The target is a DUF2249 domain-containing protein from Campylobacter.

Target sequence: MDFFTDWQEFDAAGATVKFYKKSQGGVEYIGFDSRKCVPPEPMVNALVALNFVKDETKKVVMVNHKFPMGLIPKIESKFDIAREDLDGDAVKLTISLKPGAVNEGFDTDAKCHG

Starting minibinder sequence: SLFEEKQKEYGIPALEFLGDRIIYIPDGEKPLLIIELFTRALESGREYVYVTEIPNVKKEDIPKKYEKVIIEFLSN

All structures and outcomes here come from computational predictions of the binding interface, not from measurements.

## Variant 1: S75Q

The binder's Ser75, in its C-terminal loop, only grazes target Lys66 and Phe67. Is S75Q a predicted improvement over the parent sequence, here the starting design?

Prediction: No, it's a big step backward. The variant has no reliable placement on the target, and serine's faint contacts don't explain why. The parent sequence stays, as it does unless a variant beats it.

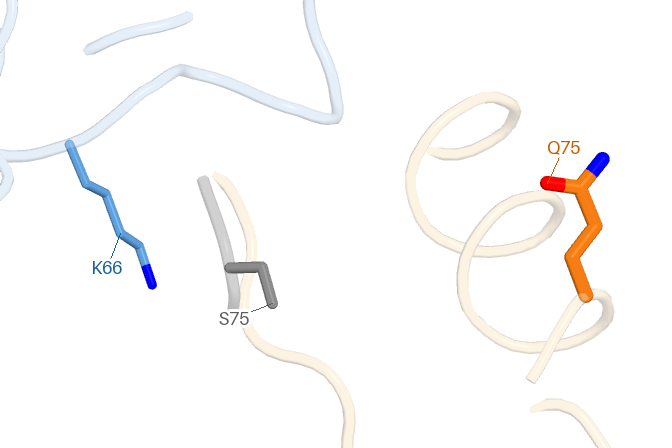
S75Q overlaid on the parent's pose near target Lys66, with the old side chain gray, the new one orange and target residues blue. Only one of the repeated predictions is pictured each time, with dashes for its possible hydrogen bonds; the text follows the consensus of the predictions, so the two can differ.

## Variant 2: F38Q

Phe38, in the binder's second strand, makes no consistent contact with the target. Does the F38Q variant lose predicted affinity?

Prediction: Yes, a great deal is lost, and the binding arrangement becomes uncertain. Phenylalanine may support the binder's own fold in a way that polar glutamine cannot.

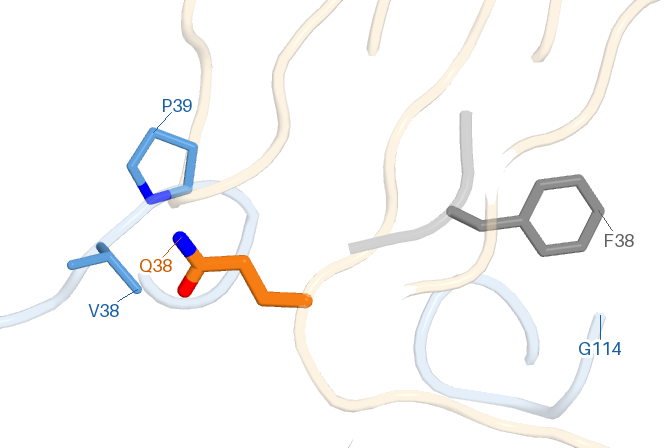
F38Q overlaid on the parent's pose, with target Val38, Pro39 and Gly114.

## Variant 3: L15K+A41I+E47A+F73V

Binder Leu15 rests against target Val38, and binder Phe73 against Pro39 and Pro40, while Ala41 and Glu47 hardly reach the target. True or false: L15K+A41I+E47A+F73V strengthens predicted binding.

Prediction: False; binding gets much weaker, and no convincing complex forms. Putting a charge at one nonpolar contact and shrinking another could be responsible, though no change is isolated.

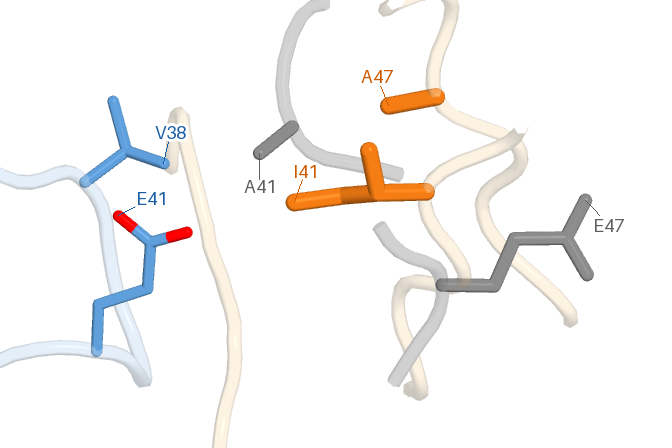
A41I and E47A overlaid on the parent's pose, with target Val38 and Glu41.

## Variant 4: A41N

Ala41, in the binder's second strand, just brushes target Val38 and Glu41. Does A41N hurt predicted binding?

Prediction: No, it helps, and this becomes the parent sequence. Binder Asn41 lies against target Val38 and hydrogen-bonds to Glu41, suggesting that a small amide suits this partly acidic spot. Elsewhere, binder Tyr48 gains contact with target Val44 and Ala110, and binder Asn76 adds a backbone hydrogen bond to His65.

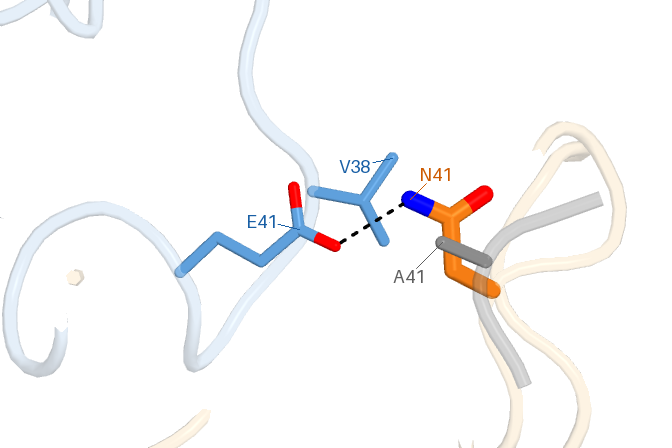
A41N beside target Val38 and Glu41.

## Variant 5: V51M+E72T

Val51, in the binder's third strand, makes backbone hydrogen bonds with target Cys112 and Gly114 and touches His113. Binder Glu72 skims target Gly70. Is V51M+E72T expected to improve on the parent sequence?

Prediction: No, it's far worse, with no dependable binding position. The longer methionine might upset the strand pairing, but E72T could also contribute.

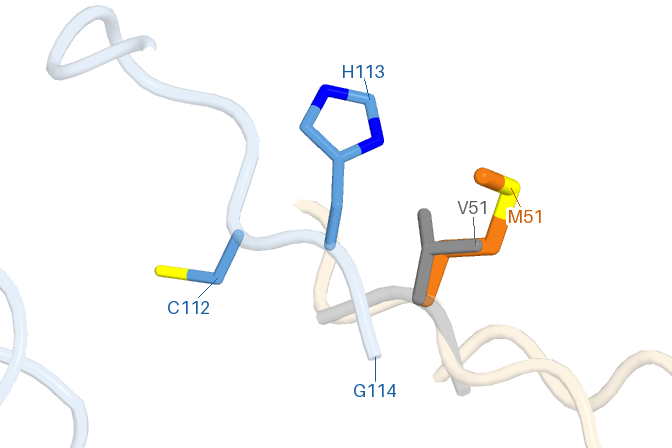
V51M overlaid on the parent's pose, with target Cys112, His113 and Gly114.

## Variant 6: N41W+Y50V+E72T+L74F

Binder Asn41 bonds to target Glu41, and binder Tyr50 sits against Met43 and Cys112. Glu72 and Leu74, in the binder's second helix, make only glancing contacts. Does N41W+Y50V+E72T+L74F lose predicted affinity?

Prediction: Yes, the loss is large, and the binder cannot be placed with confidence. Removing the helpful asparagine along with an aromatic contact is a plausible cause.

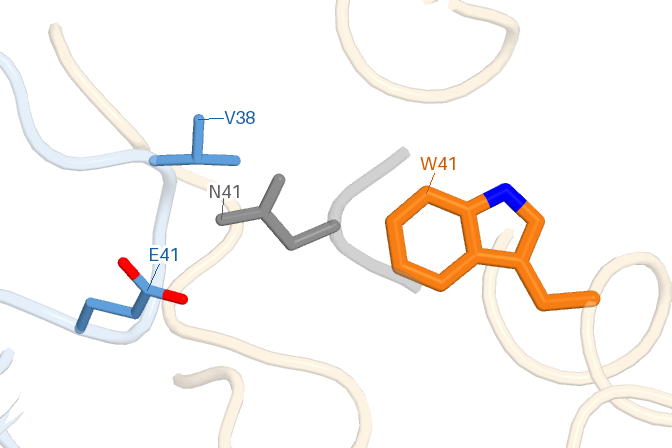
N41W overlaid on the parent's pose, with target Val38 and Glu41.

## Variant 7: S44T

Ser44 lies in a binder loop, just within reach of target Glu41. True or false: S44T strengthens modelled binding.

Prediction: False; binding gets weaker. Threonine is just as peripheral, so its own contacts don't explain the drop. Farther away, binder Tyr48 loses target Val44 and binder Asn76 loses its bond to His65, although binder Ile12 picks up Val38.

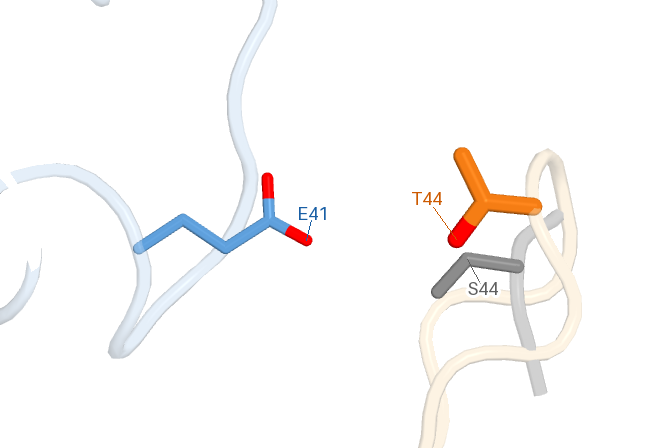
S44T beside target Glu41.

## Variant 8: E47R+E72G+F73S+N76D

Binder Phe73 covers target Pro39 and Pro40, and binder Asn76 touches Met43 and hydrogen-bonds with His65, Gly70 and Leu71. The binder's Glu47 and Glu72 are marginal. Does E47R+E72G+F73S+N76D hurt predicted binding?

Prediction: Yes, badly, leaving no trustworthy complex. Serine cannot match a ring's nonpolar surface, and aspartate lacks asparagine's side-chain hydrogen-bond donor. Either could matter.

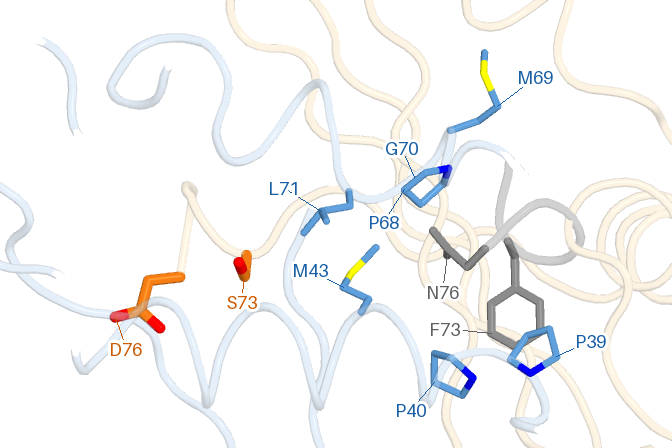
N76D and F73S overlaid on the parent's pose, with target residues including Pro39, Pro40, Met43 and Gly70.

## Variant 9: L15W+R46H

Leu15, in the binder's first strand, leans on target Val38, while binder Arg46 grazes Gly14 and Thr16. Is L15W+R46H a predicted improvement over the parent sequence?

Prediction: No, it's a major setback, and the binder's position is unresolved. Tryptophan may be too bulky for leucine's place, though its effect cannot be separated from that of R46H.

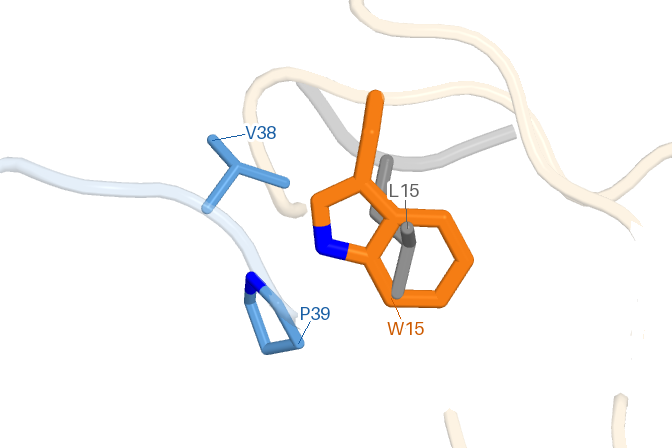
L15W overlaid on the parent's pose, with target Val38 and Pro39.

## Variant 10: E47L+Y50T+F73Y+L74Q

Binder Tyr50 meets target Met43 and Cys112, and binder Phe73 meets Pro39 and Pro40. Glu47 and Leu74 scarcely touch the target. Does E47L+Y50T+F73Y+L74Q lose computed affinity?

Prediction: Yes, it falls sharply, and no clear binding mode emerges. As in variant 6, a small branched residue replaces Tyr50, which hints that the ring matters without proving it.

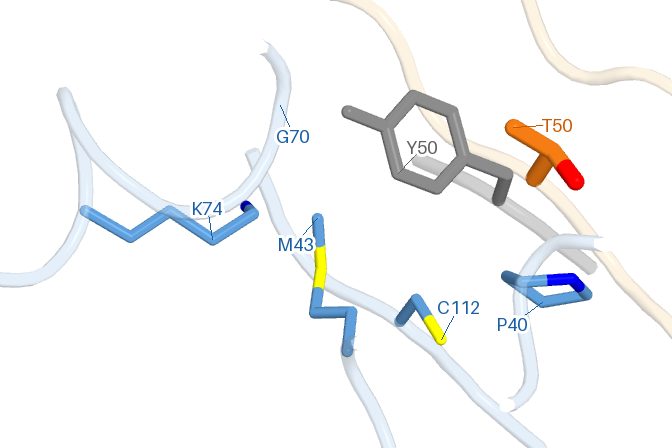
Y50T overlaid on the parent's pose, with target residues including Met43, Lys74 and Cys112.

## Variant 11: E5K+S44T+T52V+P63E

Glu5 and Pro63, in the binder's helices, have no lasting target contacts. Binder Ser44 and Thr52 brush target Glu41 and Gly114, respectively. True or false: E5K+S44T+T52V+P63E strengthens predicted binding.

Prediction: False; binding is essentially unchanged, so the parent sequence stays. The new residues engage the target no more than the old, and binder Val49 loses a backbone bond to target Ala110. The contacts don't show why S44T is tolerated here but costly alone.

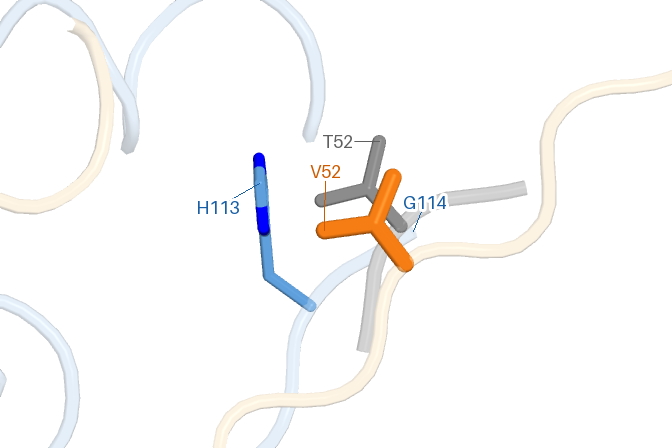
T52V beside target His113 and Gly114.

## Variant 12: Y48W+S75D

Tyr48, in the binder's third strand, lies against target Pro40, Val44 and Ala110 and hydrogen-bonds to Glu41. Binder Ser75 now touches target Met69. Does Y48W+S75D hurt predicted binding?

Prediction: No, it helps, and both changes join the parent sequence. The binder shifts, and its Trp48 extends tyrosine's footprint to target Thr16 and Cys112, though without the Glu41 hydrogen bond. Binder Asp75 forms a salt bridge with target Lys66 and backbone bonds with Met69 and Gly70, while binder Tyr50 bonds to Lys74. The broader ring, the paired charges or both may explain the gain.

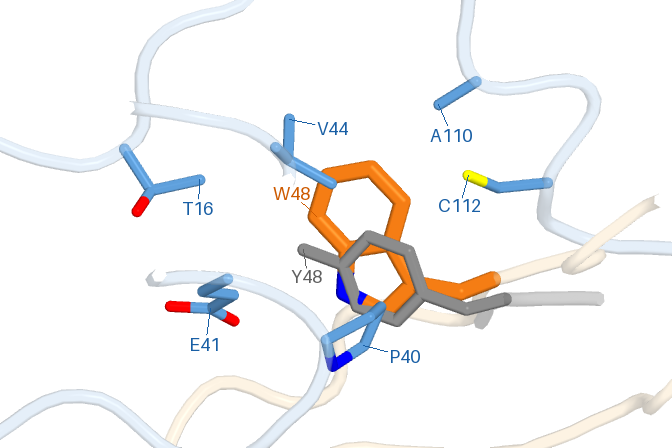
Y48W among target Thr16, Pro40, Glu41, Val44, Ala110 and Cys112.

## Variant 13: F73H

Phe73, in the binder's second helix, spans target Pro39 and Pro40. Is F73H expected to bind better than the parent sequence?

Prediction: No, it's a step backward. Histidine keeps target Pro40 but loses Pro39. Proline rings pair well with aromatic faces, and a smaller, more polar ring probably covers them less effectively.

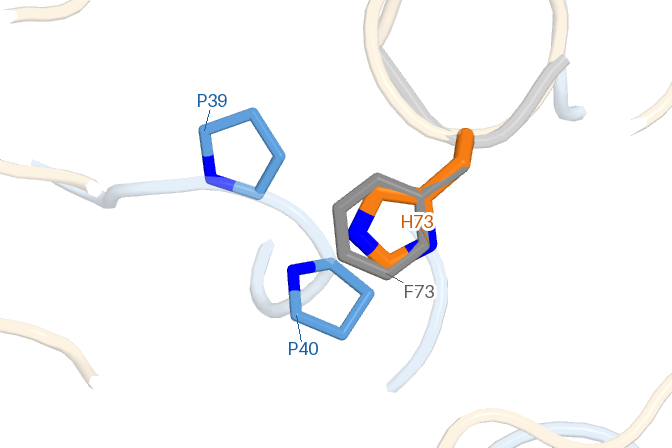
F73H beside target Pro39 and Pro40.

## Variant 14: E72Q

Next door on the binder, Glu72 rests against target Gly70. Does the E72Q variant lose predicted affinity?

Prediction: No, affinity is preserved, but the change is not kept. Glutamine holds the contact and adds a hydrogen bond to the backbone of target Gly70. That bond may do little more than replace one made with water.

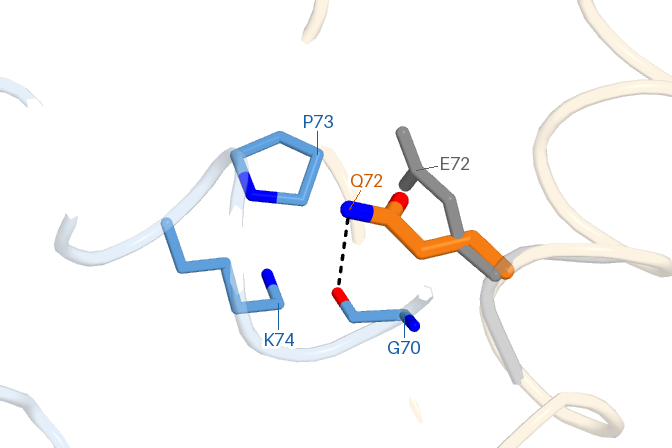
E72Q with target Gly70, Pro73 and Lys74.

## Variant 15: R46Q+D75K

Binder Arg46 only skims target Cys112, whereas binder Asp75 pairs with Lys66 and bonds to the backbone of Met69 and Gly70. True or false: R46Q+D75K strengthens modelled binding.

Prediction: False; binding gets far weaker. Binder Gln46 stays peripheral, Lys75 keeps the backbone bonds but loses the salt bridge, and Asn76 slips off target Pro42 and Pro68. A positive charge near target Lys66 is the likelier culprit, although neither change is tested alone.

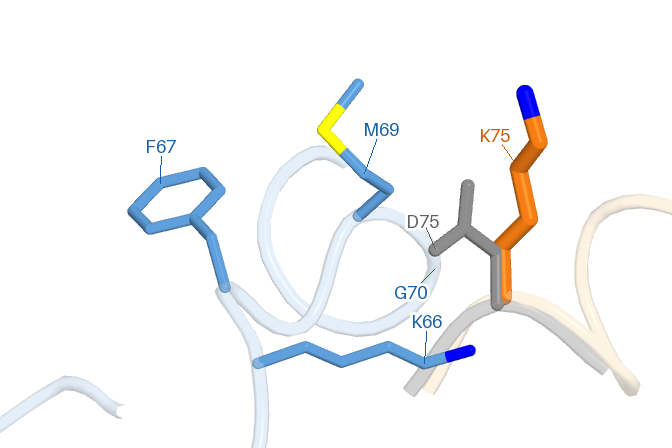
D75K with target Lys66, Phe67, Met69 and Gly70.

## Variant 16: P31G+W48Y+D75N+N76Q

Binder Trp48 covers the patch around target Val44, binder Asp75 pairs with Lys66, and binder Asn76 touches Pro42, Met43 and Pro68. Pro31, in a binder loop, has no regular target partner. Does P31G+W48Y+D75N+N76Q hurt predicted binding?

Prediction: Yes, it hurts. Tyr48 regains the bond to target Glu41 but covers less ground, and Asn75 offers target Lys66 a hydrogen bond instead of a salt bridge. These losses may outweigh any benefit from binder Gln76, which bonds to the backbone of target Met43.

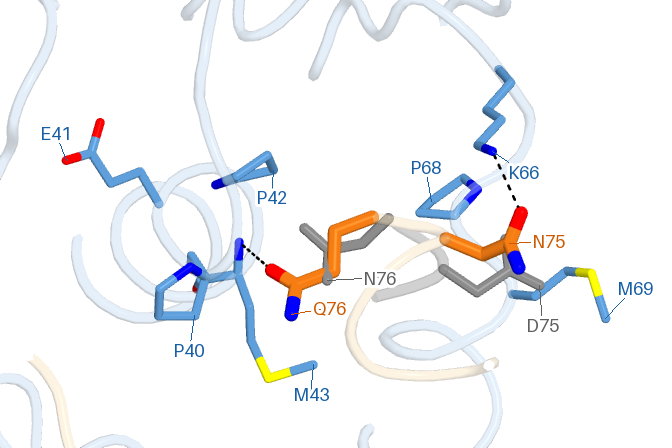
N76Q and D75N with target residues including Pro40, Pro42, Met43, Lys66 and Met69.

## Variant 17: I12F+R46K+W48Y+D75N

Ile12, in a binder loop, touches target Pro39. The binder's Arg46 is marginal, while its Trp48 and Asp75 supply the broad ring contact and the salt bridge. Is I12F+R46K+W48Y+D75N a predicted improvement?

Prediction: No, it falls behind the parent sequence. The binder shifts and its Phe12 adds target Val38 and His65, but its Lys46 finds no steady partner, the ring contact shrinks and the salt bridge disappears. W48Y+D75N is shared with variant 16, suggesting that at least one of the pair is costly.

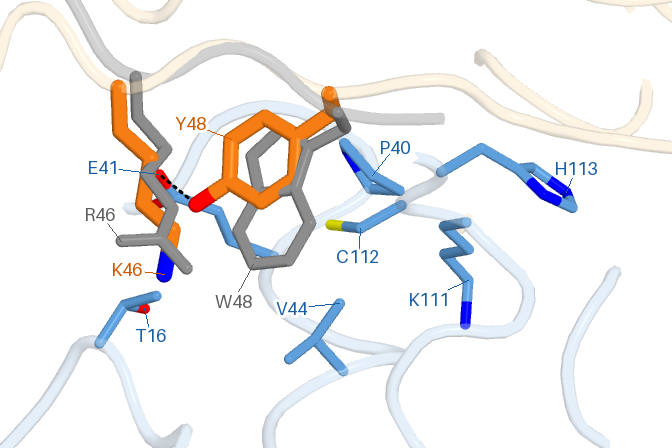
W48Y and R46K with target residues including Thr16, Pro40, Glu41, Val44 and Cys112.

## Variant 18: E5K+E43D+E47V+N76Q

Binder Asn76 meets target Pro42, Met43 and Pro68, and binder Glu47 meets His113. The binder's Glu43 grazes target Val38, and its Glu5 has no stable contact. Does E5K+E43D+E47V+N76Q lose predicted affinity?

Prediction: No, it gains affinity, and all four changes are kept. Binder Gln76 touches target Pro39, Pro40 and Pro42, hydrogen-bonds to the backbone of Met43, and makes a backbone bond to His65. The other new residues have little or no target contact, but binder Trp48 and Val49 gain interactions with target His113. Glutamine's longer reach may help, though N76Q also appears in the unsuccessful variant 16 and cannot take sole credit.

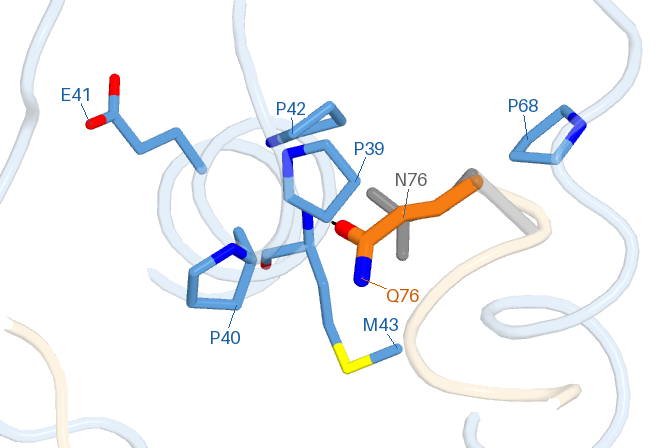
N76Q among target Pro39, Pro40, Glu41, Pro42, Met43 and Pro68.

## Variant 19: L15Y

Binder Leu15 still sits against target Val38. Does L15Y hurt predicted binding?

Prediction: Yes, severely, and the change is dropped. Tyrosine reaches target Pro39 as well as Val38, but binder Asn41 loses target Val38, and binder Trp48 loses target His113 and a hydrogen bond that the parent makes to Glu41. The larger side chain may push other contacts out of place.

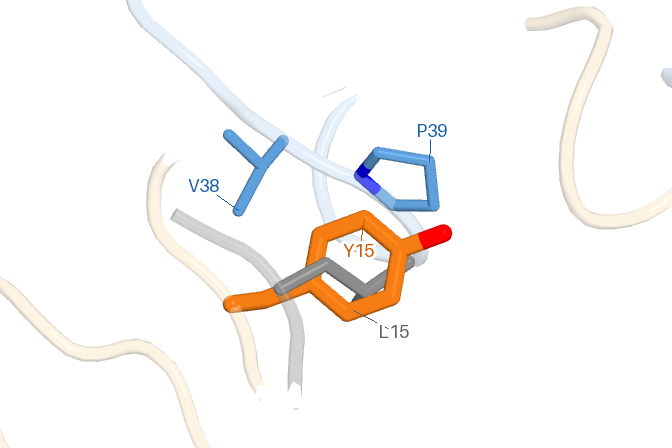
L15Y beside target Val38 and Pro39.

## What this target wants

The best design is variant 18, which carries E5K+A41N+E43D+E47V+Y48W+S75D+N76Q. It is predicted to bind far better than the starting design, through a confidently modelled interface.

Final sequence: SLFEKKQKEYGIPALEFLGDRIIYIPDGEKPLLIIELFTRNLDSGRVWVYVTEIPNVKKEDIPKKYEKVIIEFLDQ

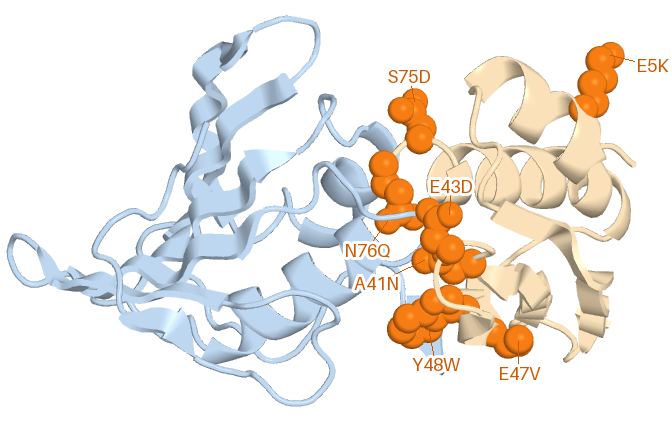
The final complex, with the target pale blue, the binder pale orange and side chains that differ from the start as orange spheres.

The predictions favor nonpolar cover for the target's proline-rich stretch from Val38 to Val44. The binder supplies it with Ile12 and Leu15, plus the rings of Trp48, Tyr50 and Phe73. Alongside, binder Val49 and Val51 pair backbone to backbone with the target strand at His113 and Lys111.

Around that core, they favor matched polar groups: a small amide at binder position 41 for target Glu41, an acid at 75 for target Lys66, and an amide at 76 near target Met43. Single changes support the binder's Leu15, Asn41 and Phe73, while the case for Trp48, Tyr50, Asp75 and Gln76 rests on combined changes.

On the binder, the predictions argue against a bulky aromatic at 15, a smaller polar residue at 73, and glutamine or probably a positive charge at 75. They also favor keeping Phe38, even though it makes no steady contact with the target.